# A minibinder for a Hydrogenophilus glycosyltransferase

The target is a glycosyltransferase, or possibly one domain of it, from Hydrogenophilus thermoluteolus.

Target sequence: MFSVSLVAHMLREKGVLEFVAAARRIKANYPEVRFVLVGGLHPNPGSIQKEEIESWVREGVVEWAGQVADVRPWLAQTSVFVLPSYREGVPRSTQEAMAMARPVITTDAPGCRETVMDGVNGFLIPPRDVDALVAAMERFIANPNLIRSMGTESRRLAEERFDVRVVNQRLMQILGITS

The site spans several helices and their neighboring loops, with exposed nonpolar side chains among charged ones. A 94-residue minibinder covers it with its first and third helices, a strand and nearby loops.

Starting binder: MKSKKEKEKQEKILKELKERLELLYDYMEKNANFKFKKYLENMYFDDDGDLQIDYDYDDLTEKERELMDLYIQLVFAEQWYKLVFDDDDDDDDE

Every structure and binding effect here is inferred by computation, and none is observed experimentally. Each round tests a binder mutation against the incumbent, the best design so far.

## Beside the target's loops

What does I to Y at position 53 do in the binder's loop?

Prediction: Binding is weaker. I53 rests against target G89. Tyrosine keeps that contact, reaches target E88 and forms hydrogen bonds with R87 and the backbone of E88 and P110. However, binder R20 loses target N168, and binder D54 loses R87. Local gains may be paid for elsewhere.

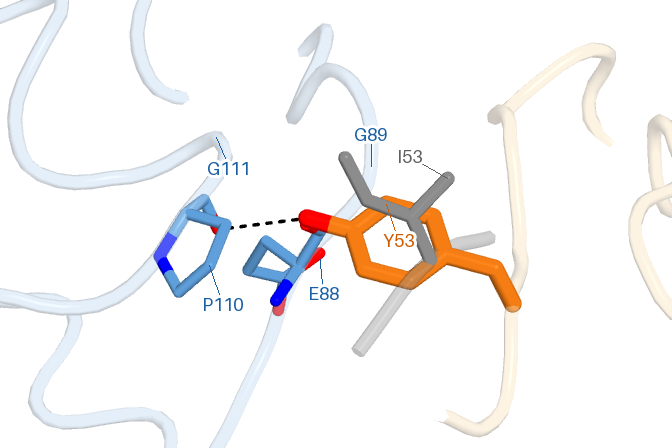
I to Y at position 53, with the old side chain gray, the new one orange, and target E88, G89, P110 and G111 blue. Here and below, any dashes link polar atoms that lie close in one sampled model; a bond that most other predictions lack is treated as absent in the text.

What about I to K at position 72, on the binder's third helix?

Prediction: The effect is negative. Isoleucine lies against target E114. Lysine could pair with that acid, but settles on nonpolar V90 instead, perhaps leaving its charge poorly compensated. The salt bridge from binder D50 to target R92 also disappears.

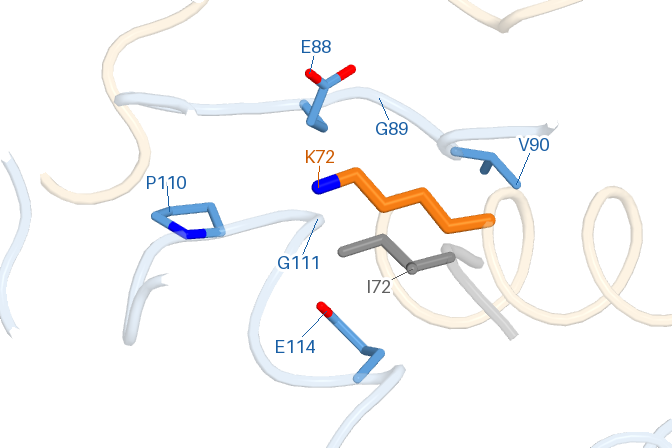
I to K at position 72, near target V90 and E114.

## Along the binder's third helix

How does L to M at position 70 fare?

Prediction: Affinity increases, and this design becomes the incumbent. Leucine touches target R170, L171 and I174; methionine keeps them all and adds V167. Its longer, unbranched side chain probably follows this largely nonpolar surface more closely.

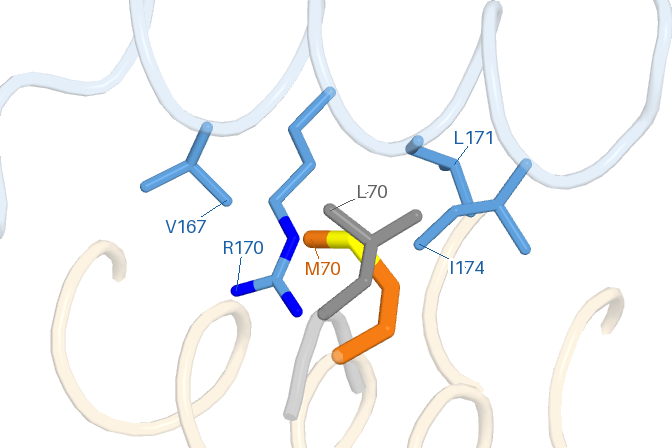
L to M at position 70, with target V167, R170, L171 and I174.

What follows from W to L at position 80?

Prediction: The modelled interaction gets much weaker. Tryptophan spans target Q95, A99, R155, A158 and F162. Leucine fails to reach A99 and R155, and binder F76 also loses target G111 and F162. The broad ring seems to fill a space that leucine cannot, while supporting its neighbor.

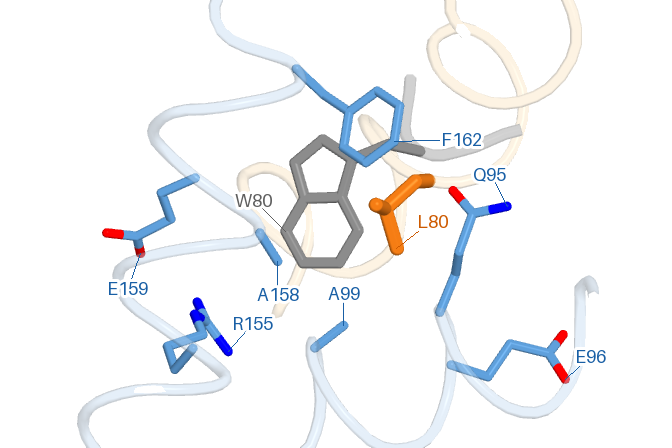
W to L at position 80, among target Q95, A99, R155, A158 and F162.

And Q to N at position 79?

Prediction: The mutation is beneficial, and joins M70 in the incumbent. Glutamine leans on target V90, whereas asparagine lies against R92 and hydrogen-bonds to Q95. The shorter side chain apparently brings its amide to a suitable polar partner. Farther away, binder I13 gains contact with target V164, and binder E16 gains a hydrogen bond to target N168.

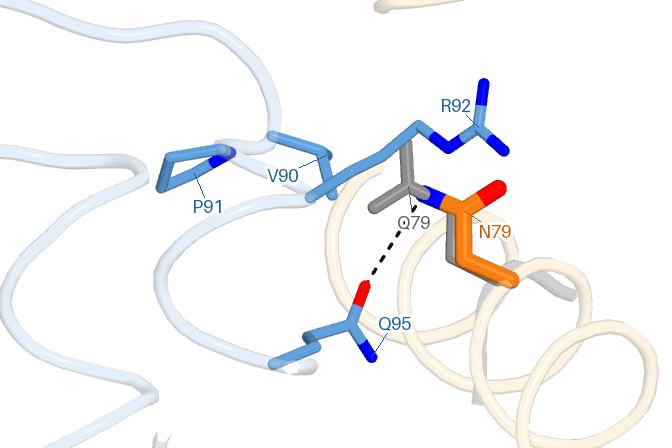
Q to N at position 79, with target V90, R92 and Q95.

What comes of adding a hydroxyl, with F to Y at position 76?

Prediction: Affinity decreases sharply. Phenylalanine nestles among target V90, P91, Q95, E114, T115 and F162. Tyrosine retains these neighbors and hydrogen-bonds to the backbone of G111, while binder Y55 loses target P110 and the recent I13 and E16 contacts vanish. Burying a hydroxyl may cost more in crowding and lost hydration than its bond repays.

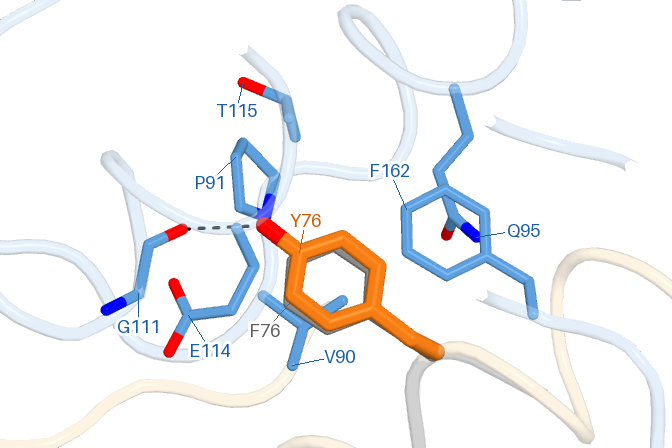
F to Y at position 76, surrounded by target V90, P91, Q95, G111, E114, T115 and F162.

How does I to R at position 72 compare with the incumbent?

Prediction: The mutation is neutral, so isoleucine stays. Like lysine, arginine leaves target E114 for V90, but it also touches P110 and hydrogen-bonds to the backbone of E88 and G89. These bonds may satisfy its charged group as lysine's is not satisfied, offsetting the loss of binder Q73's contacts with target R161 and V167.

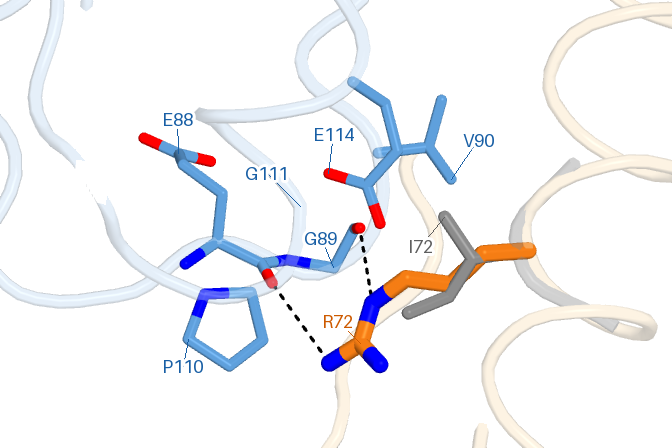
I to R at position 72, with target E88, G89, V90, P110 and E114.

## Around the target's C-terminal helix

What happens with E to Y at position 66?

Prediction: The effect is strongly negative. Both side chains rest on target I174, so the ring finds no new partner. Binder I13, E16 and I72 lose target V164, N168 and E114, respectively. That hints at a shift of the binder, though the local contacts do not explain so large an effect.

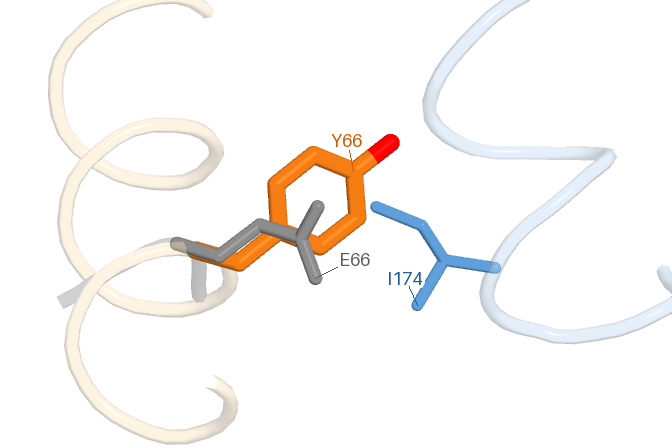
E to Y at position 66, beside target I174.

On the binder's first helix, what does L to M at position 23 do?

Prediction: Affinity is essentially unchanged, and L23 remains. Leucine touches target L175, while methionine touches L171 instead. Trading one nonpolar partner for another seems an even exchange.

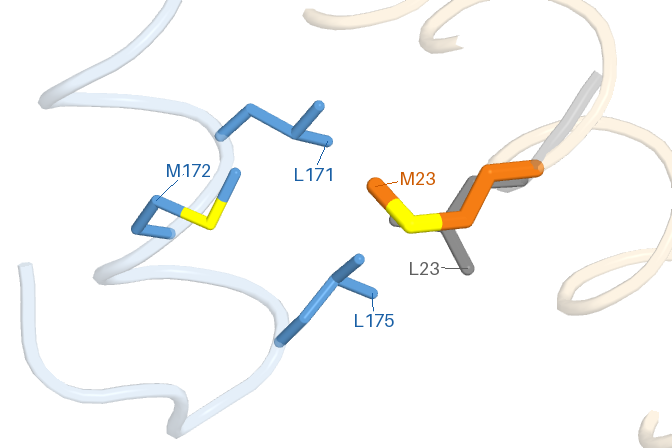
L to M at position 23, near target L171 and L175.

What is the effect of M to F at position 70?

Prediction: Binding is far weaker. Phenylalanine meets the same target residues as methionine: V167, R170, L171 and I174. Yet binder E66 loses I174, and both the E16 hydrogen bond and the D50 salt bridge break. With methionine ahead of both leucine and phenylalanine, a slim, flexible shape probably matters more here than nonpolar bulk.

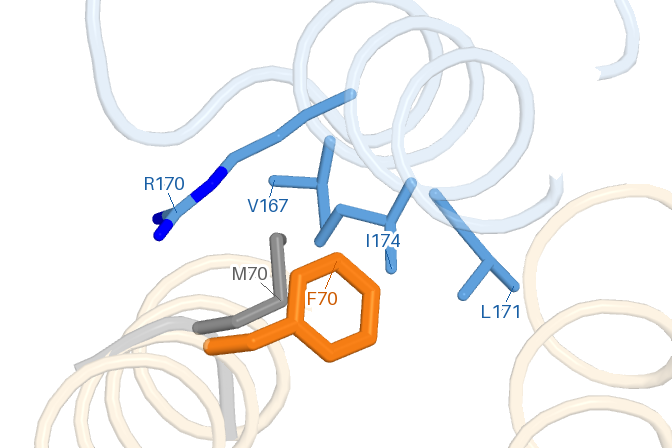
M to F at position 70, against target V167, R170, L171 and I174.

And R to Y at position 20?

Prediction: The effect is neutral, leaving R20 in place. Arginine hydrogen-bonds to target N168 and lies on L171. Tyrosine gives up the bond but covers N168, L171 and M172, and this wider packing plausibly makes up the difference.

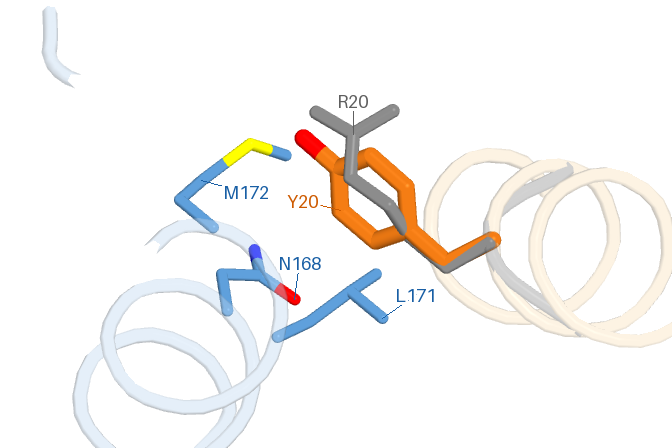
R to Y at position 20, with target N168, L171 and M172.

## At the binder's strand

Where does G to F at position 49 lead?

Prediction: The mutation is deleterious. Glycine only grazes target R92, and phenylalanine finds no lasting partner on the target. Binder I13, E16 and L24 also lose target contacts. The ring may restrict a backbone that needs glycine's freedom, while offering nothing in return.

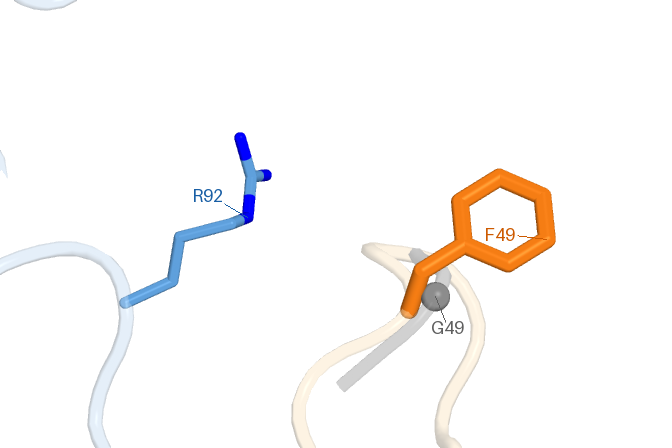
G to F at position 49, near target R92.

What about L to Y at position 51?

Prediction: The modelled interaction gets markedly weaker. Both residues lie against target V90 and share a backbone hydrogen bond with it. With tyrosine, however, target R92 loses its hydrogen bond to the backbone of binder D48 and its salt bridge to binder D50. The larger ring may disturb how this stretch sits.

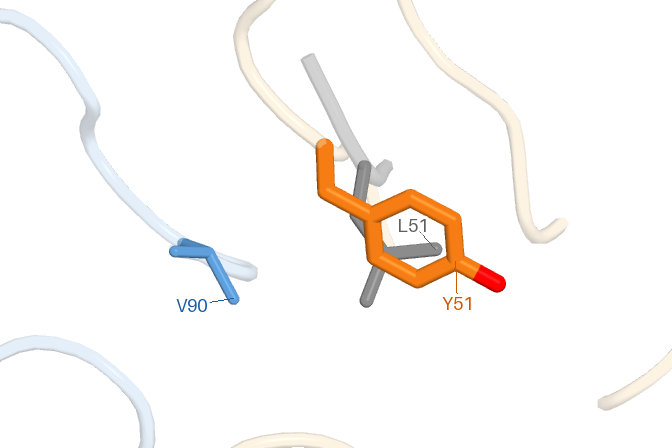
L to Y at position 51, beside target V90.

## The acidic start of the binder's third helix

What does a shorter acid do, with E to D at position 66?

Prediction: Affinity decreases. Glutamate rests on target I174, which aspartate scarcely reaches. As with tyrosine here, binder E16 and I72 lose their partners, and binder Q73 also loses its bond to the backbone of target R161. Glutamate may offer both the right reach and a slim shape, and it generally suits a helix better than aspartate.

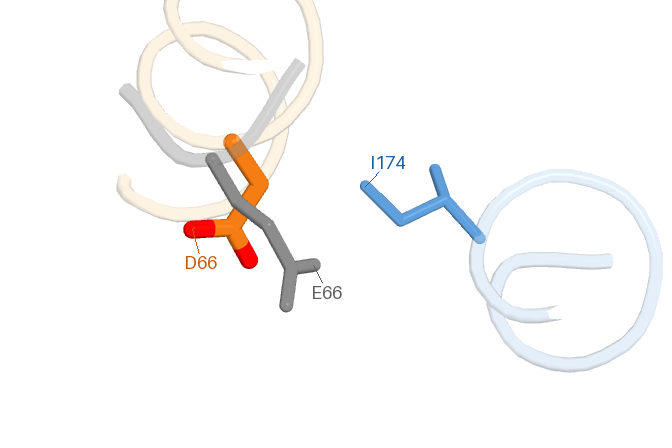
E to D at position 66, next to target I174.

What follows from removing a charge, with D to N at position 69?

Prediction: The effect is negative. Aspartate sits close to target E114, a like charge, and asparagine removes that repulsion while only brushing E114. Even so, binder I13 and E16 lose their target contacts, and binder D50 no longer packs against target R92. The local chemistry does not account for this result.

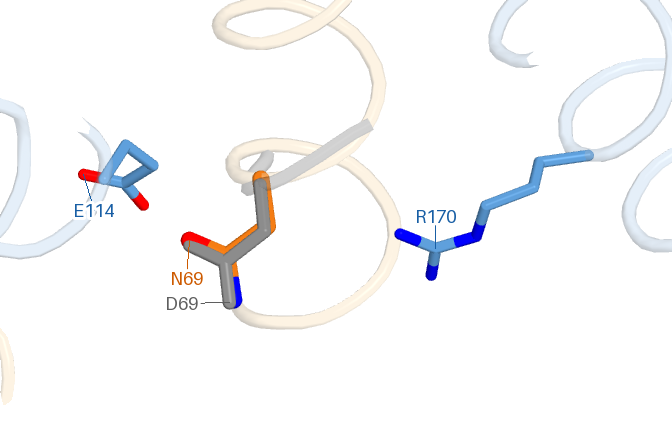
D to N at position 69, near target E114 and R170.

## The assembled interface

The best design carries L to M at position 70 and Q to N at position 79. Its predicted binding is much stronger than that of the starting binder, and its interface is modelled with confidence.

Final binder: MKSKKEKEKQEKILKELKERLELLYDYMEKNANFKFKKYLENMYFDDDGDLQIDYDYDDLTEKERELMDMYIQLVFAENWYKLVFDDDDDDDDE

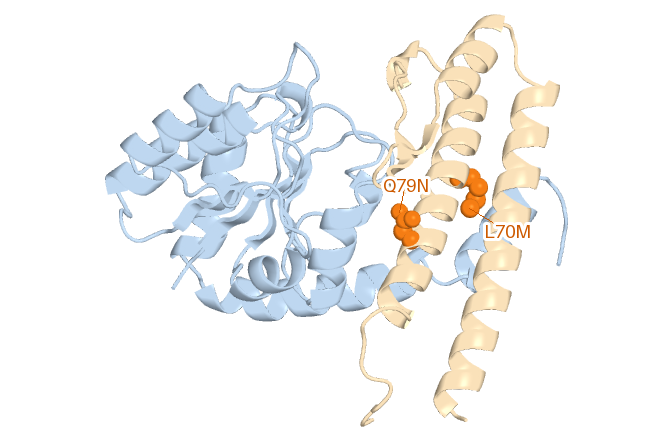
The final complex, with the target pale blue, the binder pale orange, and the side chains of binder M70 and N79 as orange spheres.

What does this target want from a binder? The predictions favor an interface built on the binder's third helix. Position 76 calls for an aromatic ring without a hydroxyl, between target V90 and F162, and position 80 for a large ring reaching target A99 and R155. Flexible methionine suits position 70, over target V167, L171 and I174, while a short amide at position 79 meets target Q95.

Around that core, the predictions favor keeping binder G49, L51 and I53 by the target's loop, along with the D50 salt bridge to target R92. Binder E66 and D69 are best left alone, despite the like charge near D69. There is more latitude at position 20 (arginine or tyrosine), position 23 (leucine or methionine) and position 72 (isoleucine or arginine, but not lysine).

The modelled results argue against shrinking binder W80, introducing aromatic rings at positions 49, 51, 53, 66 or 70, and judging a new hydrogen bond without checking what the rest of the interface loses.